The target is the TonB-dependent receptor plug domain-containing protein from Portibacter lacus.

Target sequence: MNPEPSVDLVGHLRKFSGVRINGQGRSAQVFIRSQNKGESKVAFFVDGKQMYSFADTYVLVSGTKLEYIEVLKDPGDVAFYGVRGSEGVINIKTR

Starting nanobody, numbered sequentially along the chain: QVKLEESGGGSVQTGGSLRLTCAASGRTSGLYRMGWFRQAPGKEREFVSGIEWDSGITGYADSVKGRFTISRDNAKNTVDLQMNSLKPEDTAIYYCAAKVRVRPTLPGEFDSYWGQGTQVTVSS

Structure prediction before any mutation:
Amino acid sequence: MNPEPSVDLVGHLRKFSGVRINGQGRSAQVFIRSQNKGESKVAFFVDGKQMYSFADTYVLVSGTKLEYIEVLKDPGDVAFYGVRGSEGVINIKTR
Amino acid sequence: QVKLEESGGGSVQTGGSLRLTCAASGRTSGLYRMGWFRQAPGKEREFVSGIEWDSGITGYADSVKGRFTISRDNAKNTVDLQMNSLKPEDTAIYYCAAKVRVRPTLPGEFDSYWGQGTQVTVSS
């Protein structure tokens, strides 16, 4: 039996190489490098707005349709978003 | 295929201004982000400024905030970088870059394209 698929934000993010996720649901921790320790330092943007946390991001996008997800780790791409100290950016566009 | 052509580079004295233009041609319907990177001799290429194509949201490296302004013209598929209050440390080859969405499904796929570069030289 294969129930109707429903892929949440964590499920989408697991598809990206270089993204590691501990846990599930809104409490998950998202890392862009396999060598990370401690707290996640990934910044999240939804439709151009920086989110306070992954949990807020998770909740917000659960009620939306996603157009794309972009994972950014190169210093130039991260600099575009103005986030100091971040190890990477996850940029989400909704429909 | 997207082709990027830069123009507007040159030499100016400290405190001067230059305006760079990058024109995108070819399959531009998937344009997602355009911007500028630069590379000084002996240094790594670094981000300067960029703009999200649909939203118009801009980003700047800290070293250029308040001095450089990026803008776009959707009808012409161009981006401009207005560079004011130029300093010798702004001397570099400036490259236009574009990201283009290749696939409409999740996770999205993007290709990157680069211009040939244009020299900017700022003398003291």

All structures and binding effects described here were computed, not measured.

## Trial 1: T58M+G59L+L106I

In the starting binder, the first baseline, Thr58 and Gly59 in CDR2 grazed target Phe80, while Leu106 in CDR3 rested against target Leu66, Glu67 and Tyr68. The T58M+G59L+L106I variant showed poorer predicted binding and was dropped. It could not be placed reliably on the target, and no single change could be blamed.

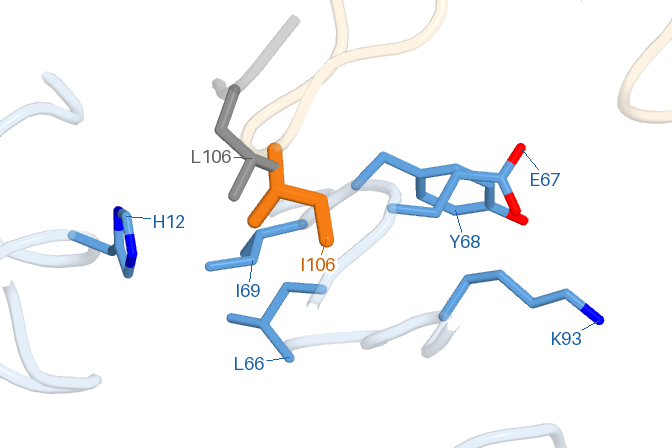
L106I overlaid on the baseline pose, with the old side chain gray, the new one orange, and target residues including Leu66, Glu67 and Tyr68 blue. Here and below, any dashes link polar atoms that lie close in one sampled model; the text follows the consensus of the predictions, so the two can differ.

## Trial 2: I51F+G59P+R101T

Binder Ile51 and Gly59 lay at the edge of target Phe80. Arg101 in CDR3 leaned on target Glu67 and Tyr68, forming a salt bridge with the glutamate and a hydrogen bond to its backbone. I51F+G59P+R101T was expected to leave affinity about the same, and the baseline stayed. The variant's position was too uncertain to show how it tolerated losing the arginine.

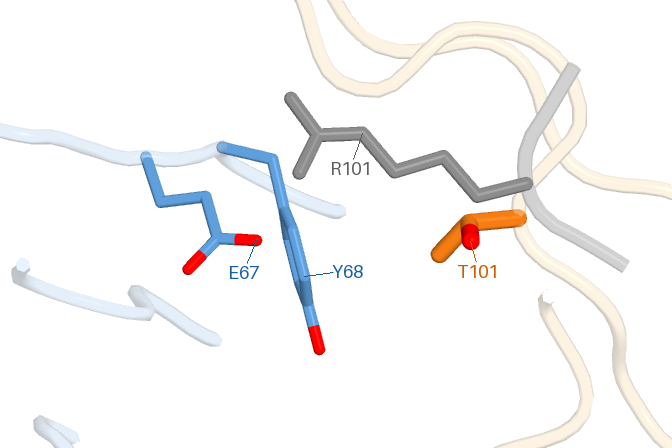
R101T beside target Glu67 and Tyr68.

## Trial 3: P104R

Pro104 in CDR3 made only marginal contact with target Glu67. In silico, P104R did not appreciably alter affinity, and it was not kept. The new arginine formed a salt bridge with Glu67, and binder Arg33 and Asp62 gained bridges to target Asp77 and Arg84, respectively. These pairs brought no net benefit, perhaps because their attraction only repaid the cost of removing water from the charges.

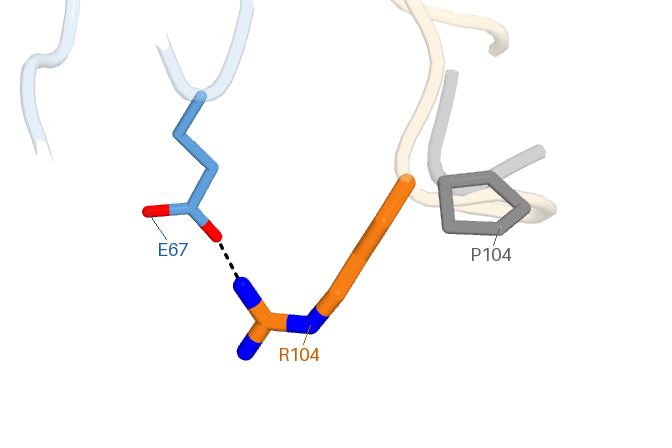
P104R beside target Glu67.

## Trial 4: G50L+I57F+R101K

In CDR2, Gly50 brushed target Phe80 and Ile57 sat against target Gly48, while binder Arg101 held target Glu67 and Tyr68. With G50L+I57F+R101K, the binder was predicted to grip the target less well, so the baseline stood. No dependable structure emerged. Lysine preserved the charge, but its different hydrogen-bonding geometry or the added bulk in CDR2 may have been costly.

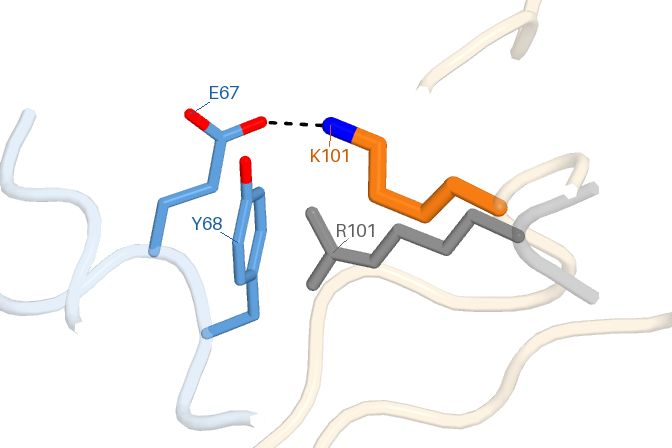
R101K with target Glu67 and Tyr68.

## Trial 5: L106V

This change shortened binder Leu106, which lay along target Leu66, Glu67 and Tyr68. The L106V variant showed poorer computed binding and was set aside. Its contacts could not be established. In this baseline, the smaller side chain may have given up packing without gaining anything in return.

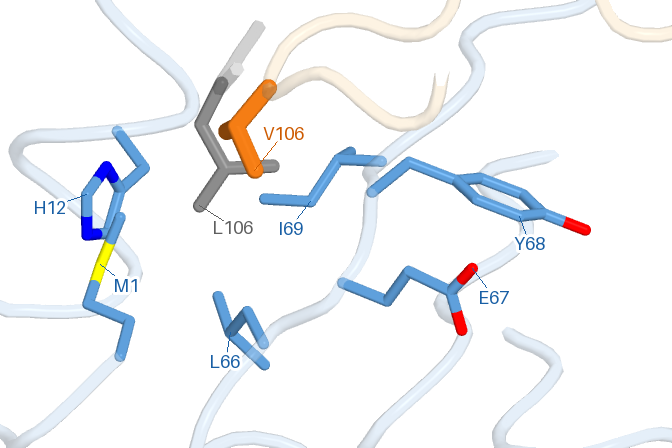
L106V among target residues including His12, Leu66, Tyr68 and Ile69.

## Trial 6: G50L+G59L+L106M

Binder Gly50 and Gly59 scarcely reached target Phe80, whereas binder Leu106 met the target from Leu66 to Tyr68. G50L+G59L+L106M was expected to lower affinity and was not carried forward. All the new side chains were hydrophobic, but without a trustworthy placement, crowding in CDR2 could not be distinguished from a poor fit of methionine.

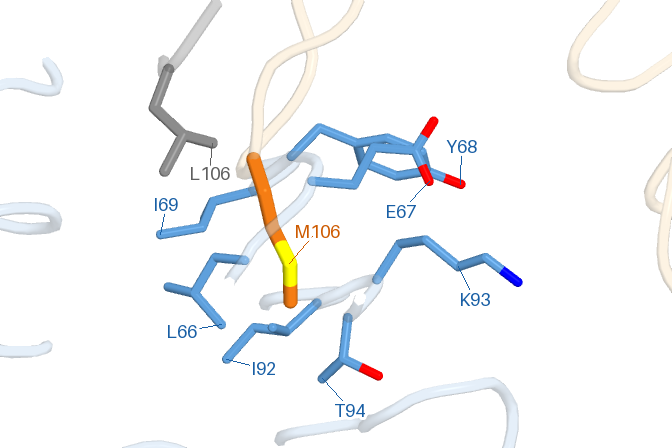
L106M overlaid on the baseline pose, near target residues including Leu66, Tyr68 and Ile69.

## Trial 7: Y32T+G50L+G108A

Tyr32 in CDR1 pressed against target Tyr68 and Glu70 and hydrogen-bonded to target Glu70 and Asn91. Binder Gly50 skimmed target Phe80, and Gly108 in CDR3 skimmed target Tyr68 and Ile69. In silico, Y32T+G50L+G108A left affinity roughly unchanged, and the baseline was retained. The binding geometry was unresolved, although the result suggested that the binder's tyrosine was replaceable in this combination.

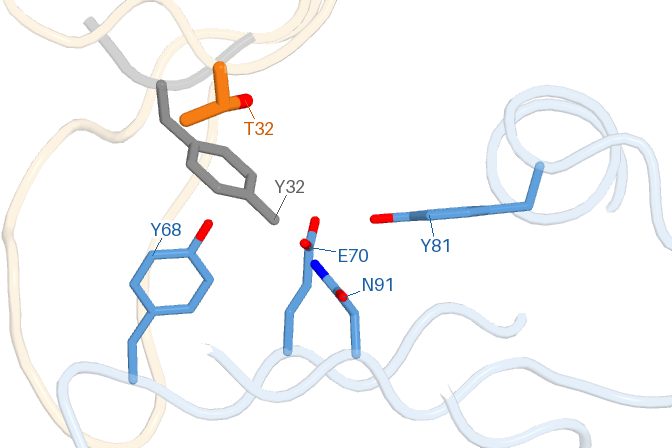
Y32T with target Tyr68, Glu70, Tyr81 and Asn91.

## Trial 8: I51M+I57Y+R101F

Binder Ile51 lightly touched target Phe80, binder Ile57 covered target Gly48, and binder Arg101 paired with target Glu67. With I51M+I57Y+R101F, the modelled grip was about the same, and the changes were not adopted. Phenylalanine cannot form a salt bridge, and the complex was too uncertain to reveal whether anything compensated.

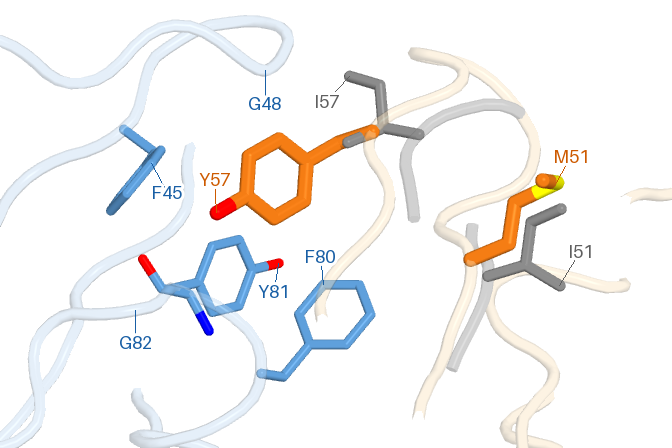
I57Y and I51M near target Phe45, Gly48, Phe80, Tyr81 and Gly82.

## Trial 9: E52D+K99L+P107M

Glu52 in CDR2 lay against target Phe80 and hydrogen-bonded to target Tyr81. In CDR3, Lys99 formed salt bridges with target Glu70 and Asp77, and Pro107 met target Phe16. The E52D+K99L+P107M variant showed weaker predicted binding and was discarded. No reliable arrangement was found. Removing a positive charge beside acidic residues was a plausible cause, though the other changes may have contributed.

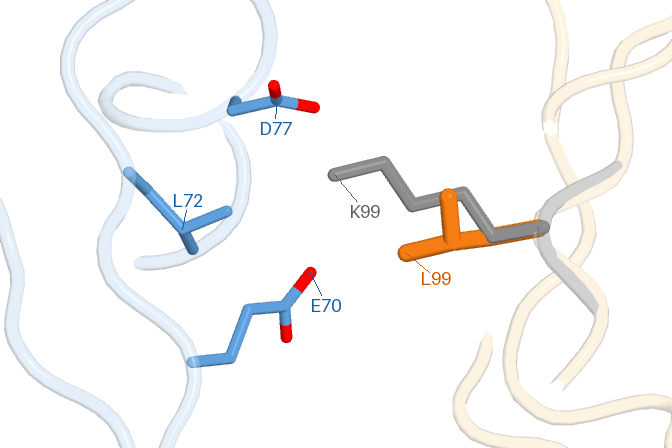
K99L overlaid on the baseline pose, with target Glu70, Leu72 and Asp77.

## Trial 10: F110V

The ring of Phe110 in CDR3 rested on target Tyr68 and Glu70. F110V in the binder was expected to reduce affinity, leaving the baseline in place. The new contacts were uncertain, but valine probably could not cover the surface reached by a broad aromatic ring.

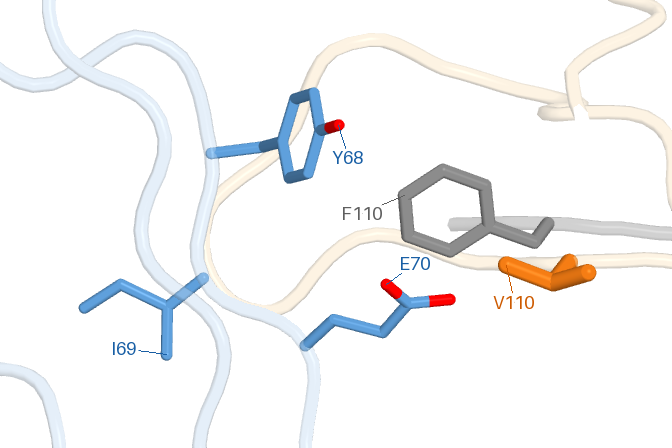
F110V beside target Tyr68, Ile69 and Glu70.

## Trial 11: R33Y

Arg33 in CDR1 formed a salt bridge with target Glu70, lay against target Phe80 and hydrogen-bonded to target Tyr81. In silico, R33Y lowered affinity, and it was rejected. The variant had no well-defined placement. Tyrosine can pack and donate a hydrogen bond, so the missing positive charge was a likely explanation.

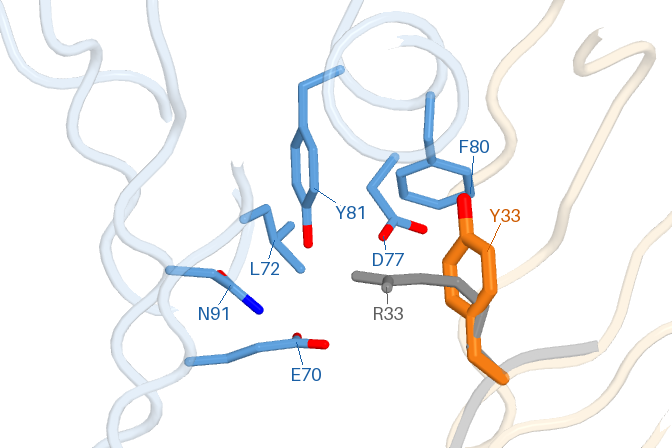
R33Y overlaid on the baseline pose, near target residues including Glu70, Asp77, Phe80 and Tyr81.

## Trial 12: Y32H+E52A+L106V

Binder Tyr32 engaged target Tyr68, Glu70 and Asn91, binder Glu52 engaged target Phe80 and Tyr81, and binder Leu106 lay along target Leu66 to Tyr68. With Y32H+E52A+L106V, the binder was predicted to grip the target far better, and this became the baseline.

His32 kept the contact with target Tyr68 and the hydrogen bond to Glu70, while Ala52 only grazed target Phe80. Val106 now nestled against target His12 and Leu66, and the backbones of binder Val106 and Gly108 hydrogen-bonded to the backbone of target Ile69. Binder Arg33 gained a salt bridge to target Asp77 but lost its bond to Tyr81, and binder Lys99 lost its bridge to target Glu70.

Backbone pairing between CDR3 and the target strand plausibly drove the gain, since such bonds hold a loop in register. No change could take sole credit. L106V alone had been unfavorable, so either its effect depended on its companions or they outweighed it.

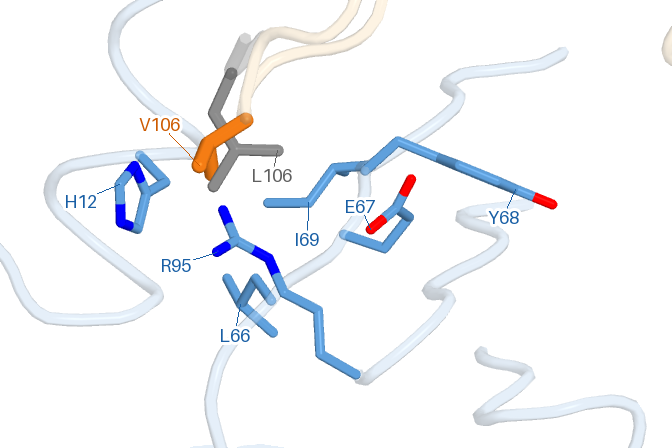
L106V with target residues including His12, Leu66 and Ile69.

## Trial 13: V106I

In the new baseline, binder Val106 touched target His12 and Leu66 and paired with the backbone of target Ile69. The V106I variant showed better predicted binding and became the baseline. Ile106 retained those interactions and added packing against Ile69. Isoleucine branches near the backbone as valine does, and its extra carbon probably filled more of this largely nonpolar patch. The same residue had appeared in the unfavorable trial 1, but with different companions.

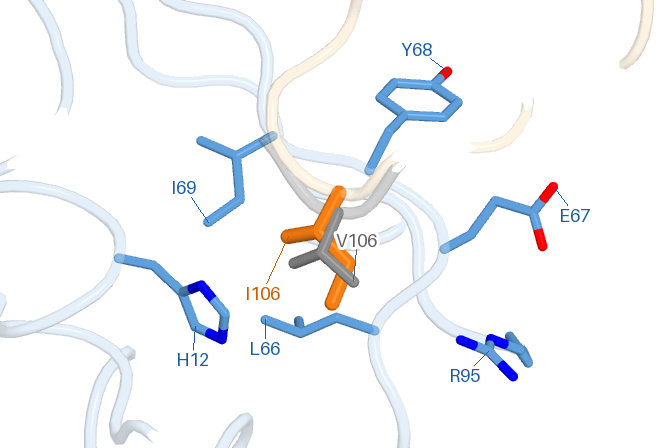
V106I with target residues including His12, Leu66 and Ile69.

## Trial 14: R101A

Binder Arg101 still held both the side chain and backbone of target Glu67 and leaned on target Tyr68. R101A was expected to lower affinity sharply and was not kept. Alanine made no lasting contact, and binder Ile106 lost its backbone bond to target Ile69, although binder His32 gained a hydrogen bond to target Tyr68. The arginine seemed to brace the paired loop. That might explain why its replacement was tolerated in trials 2 and 8, whose baseline lacked the pairing.

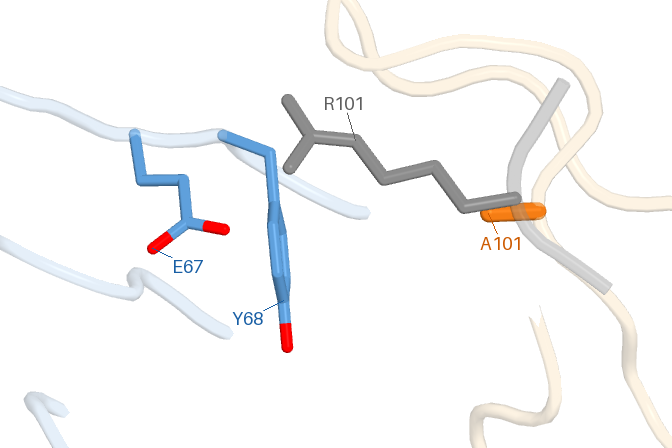
R101A beside target Glu67 and Tyr68.

## Trial 15: R101H

Here histidine replaced binder Arg101 at target Glu67 and Tyr68. In silico, R101H reduced affinity, and arginine stayed. The ring kept contact with both residues but made neither the salt bridge nor the hydrogen bond. Binder Lys99 lost its bridge to target Asp77, and binder Ile106 its backbone bond to target Ile69, while binder His32 and Ile106 gained contacts with target Tyr68. Retained packing probably made the loss milder than with alanine.

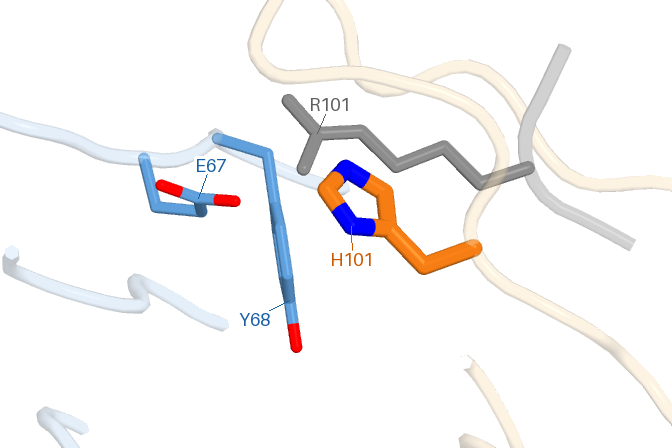
R101H beside target Glu67 and Tyr68.

## Trial 16: G108E

Binder Gly108 was hydrogen-bonded, backbone to backbone, with target Ile69. With G108E, the modelled grip was far worse, and glycine was retained. Glu108 touched target Tyr68 and bonded to the Ile69 backbone, and binder Pro107 reached target Lys15. However, binder Ile106 lost its backbone bond to target Ile69, and binder Phe110 lost contact with target Tyr68. The long, charged side chain probably disturbed its neighbors, costing more than its own contacts supplied.

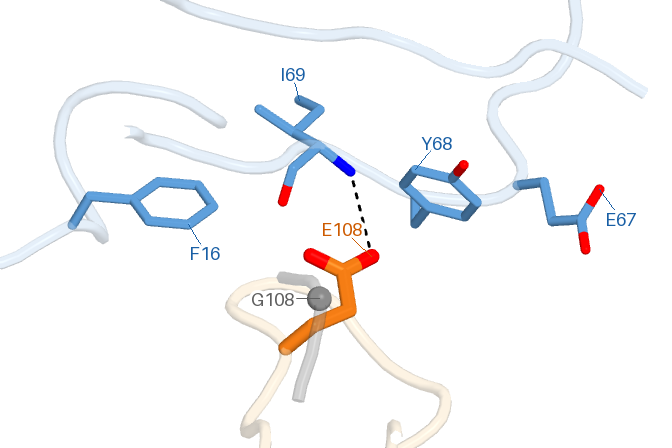
G108E with target Phe16, Glu67, Tyr68 and Ile69.

## Trial 17: A52E

Binder Ala52 hardly reached target Phe80, and this change restored the original glutamate. The A52E variant showed better computed binding and became the baseline. Glu52 again lay against target Phe80 and hydrogen-bonded to target Tyr81. Binder Arg33 recovered its own bond to Tyr81 while giving up its bridge to target Asp77. Glutamate's reach and hydrogen bonding likely suited this helix, suggesting that trial 12 had improved despite E52A.

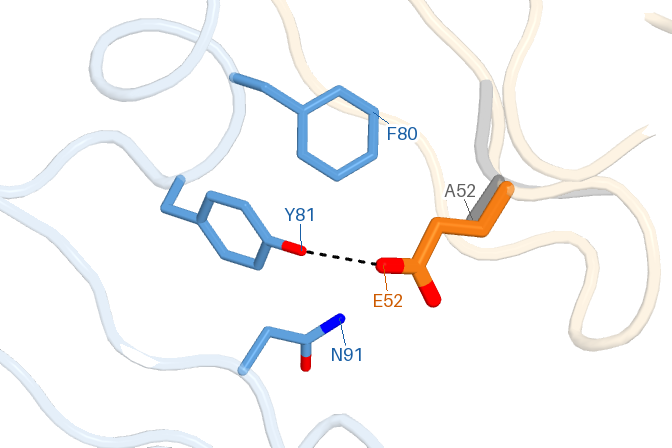
A52E with target Phe80, Tyr81 and Asn91.

## What the target wants from a binder

The best design came from trial 17 and differed from the start only by Y32H+L106I. It was predicted to bind far better than the starting nanobody, with moderate confidence in its modelled interface.

Final sequence: QVKLEESGGGSVQTGGSLRLTCAASGRTSGLHRMGWFRQAPGKEREFVSGIEWDSGITGYADSVKGRFTISRDNAKNTVDLQMNSLKPEDTAIYYCAAKVRVRPTIPGEFDSYWGQGTQVTVSS

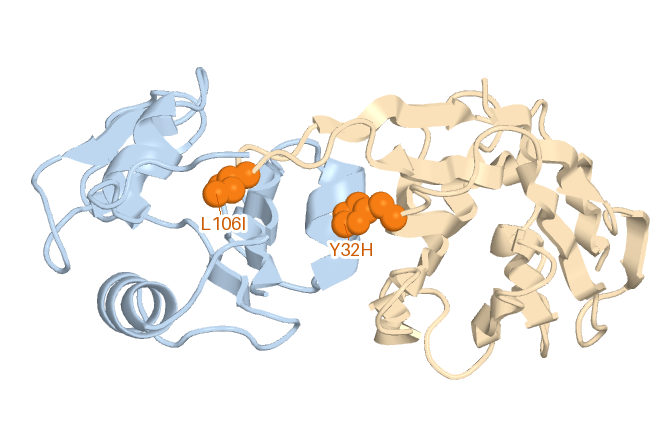
The final complex, with the target pale blue, the binder pale orange, and the side chains changed by Y32H+L106I as orange spheres.

The predictions favored a CDR3 whose backbone paired with target Ile69 through binder positions 106 and 108. Isoleucine suited 106, against target His12, Leu66 and Ile69, and glycine suited 108. Around them, binder Arg101 supplied charge and hydrogen bonding to target Glu67, binder Phe110 laid an aromatic ring on target Tyr68 and Glu70, and binder Pro107 met target Phe16.

The target's acidic Glu70 and Asp77 were best served by hydrogen-bonding or positive partners: binder His32, Arg33 and Lys99. On the target helix, Phe80 and Tyr81 favored glutamate over alanine at binder position 52. The binder's framework added Phe37 and Phe47 against that helix and Asp62 opposite target Arg84, though none of these was varied.

The predictions argued against replacing binder Arg33 with tyrosine, removing Arg101 from the paired loop, shrinking Phe110 or putting glutamate at 108. Combinations that added bulk at binder positions 50, 51 and 57 to 59 never helped, and new contacts offered no predicted benefit when they came at the expense of the backbone pairing.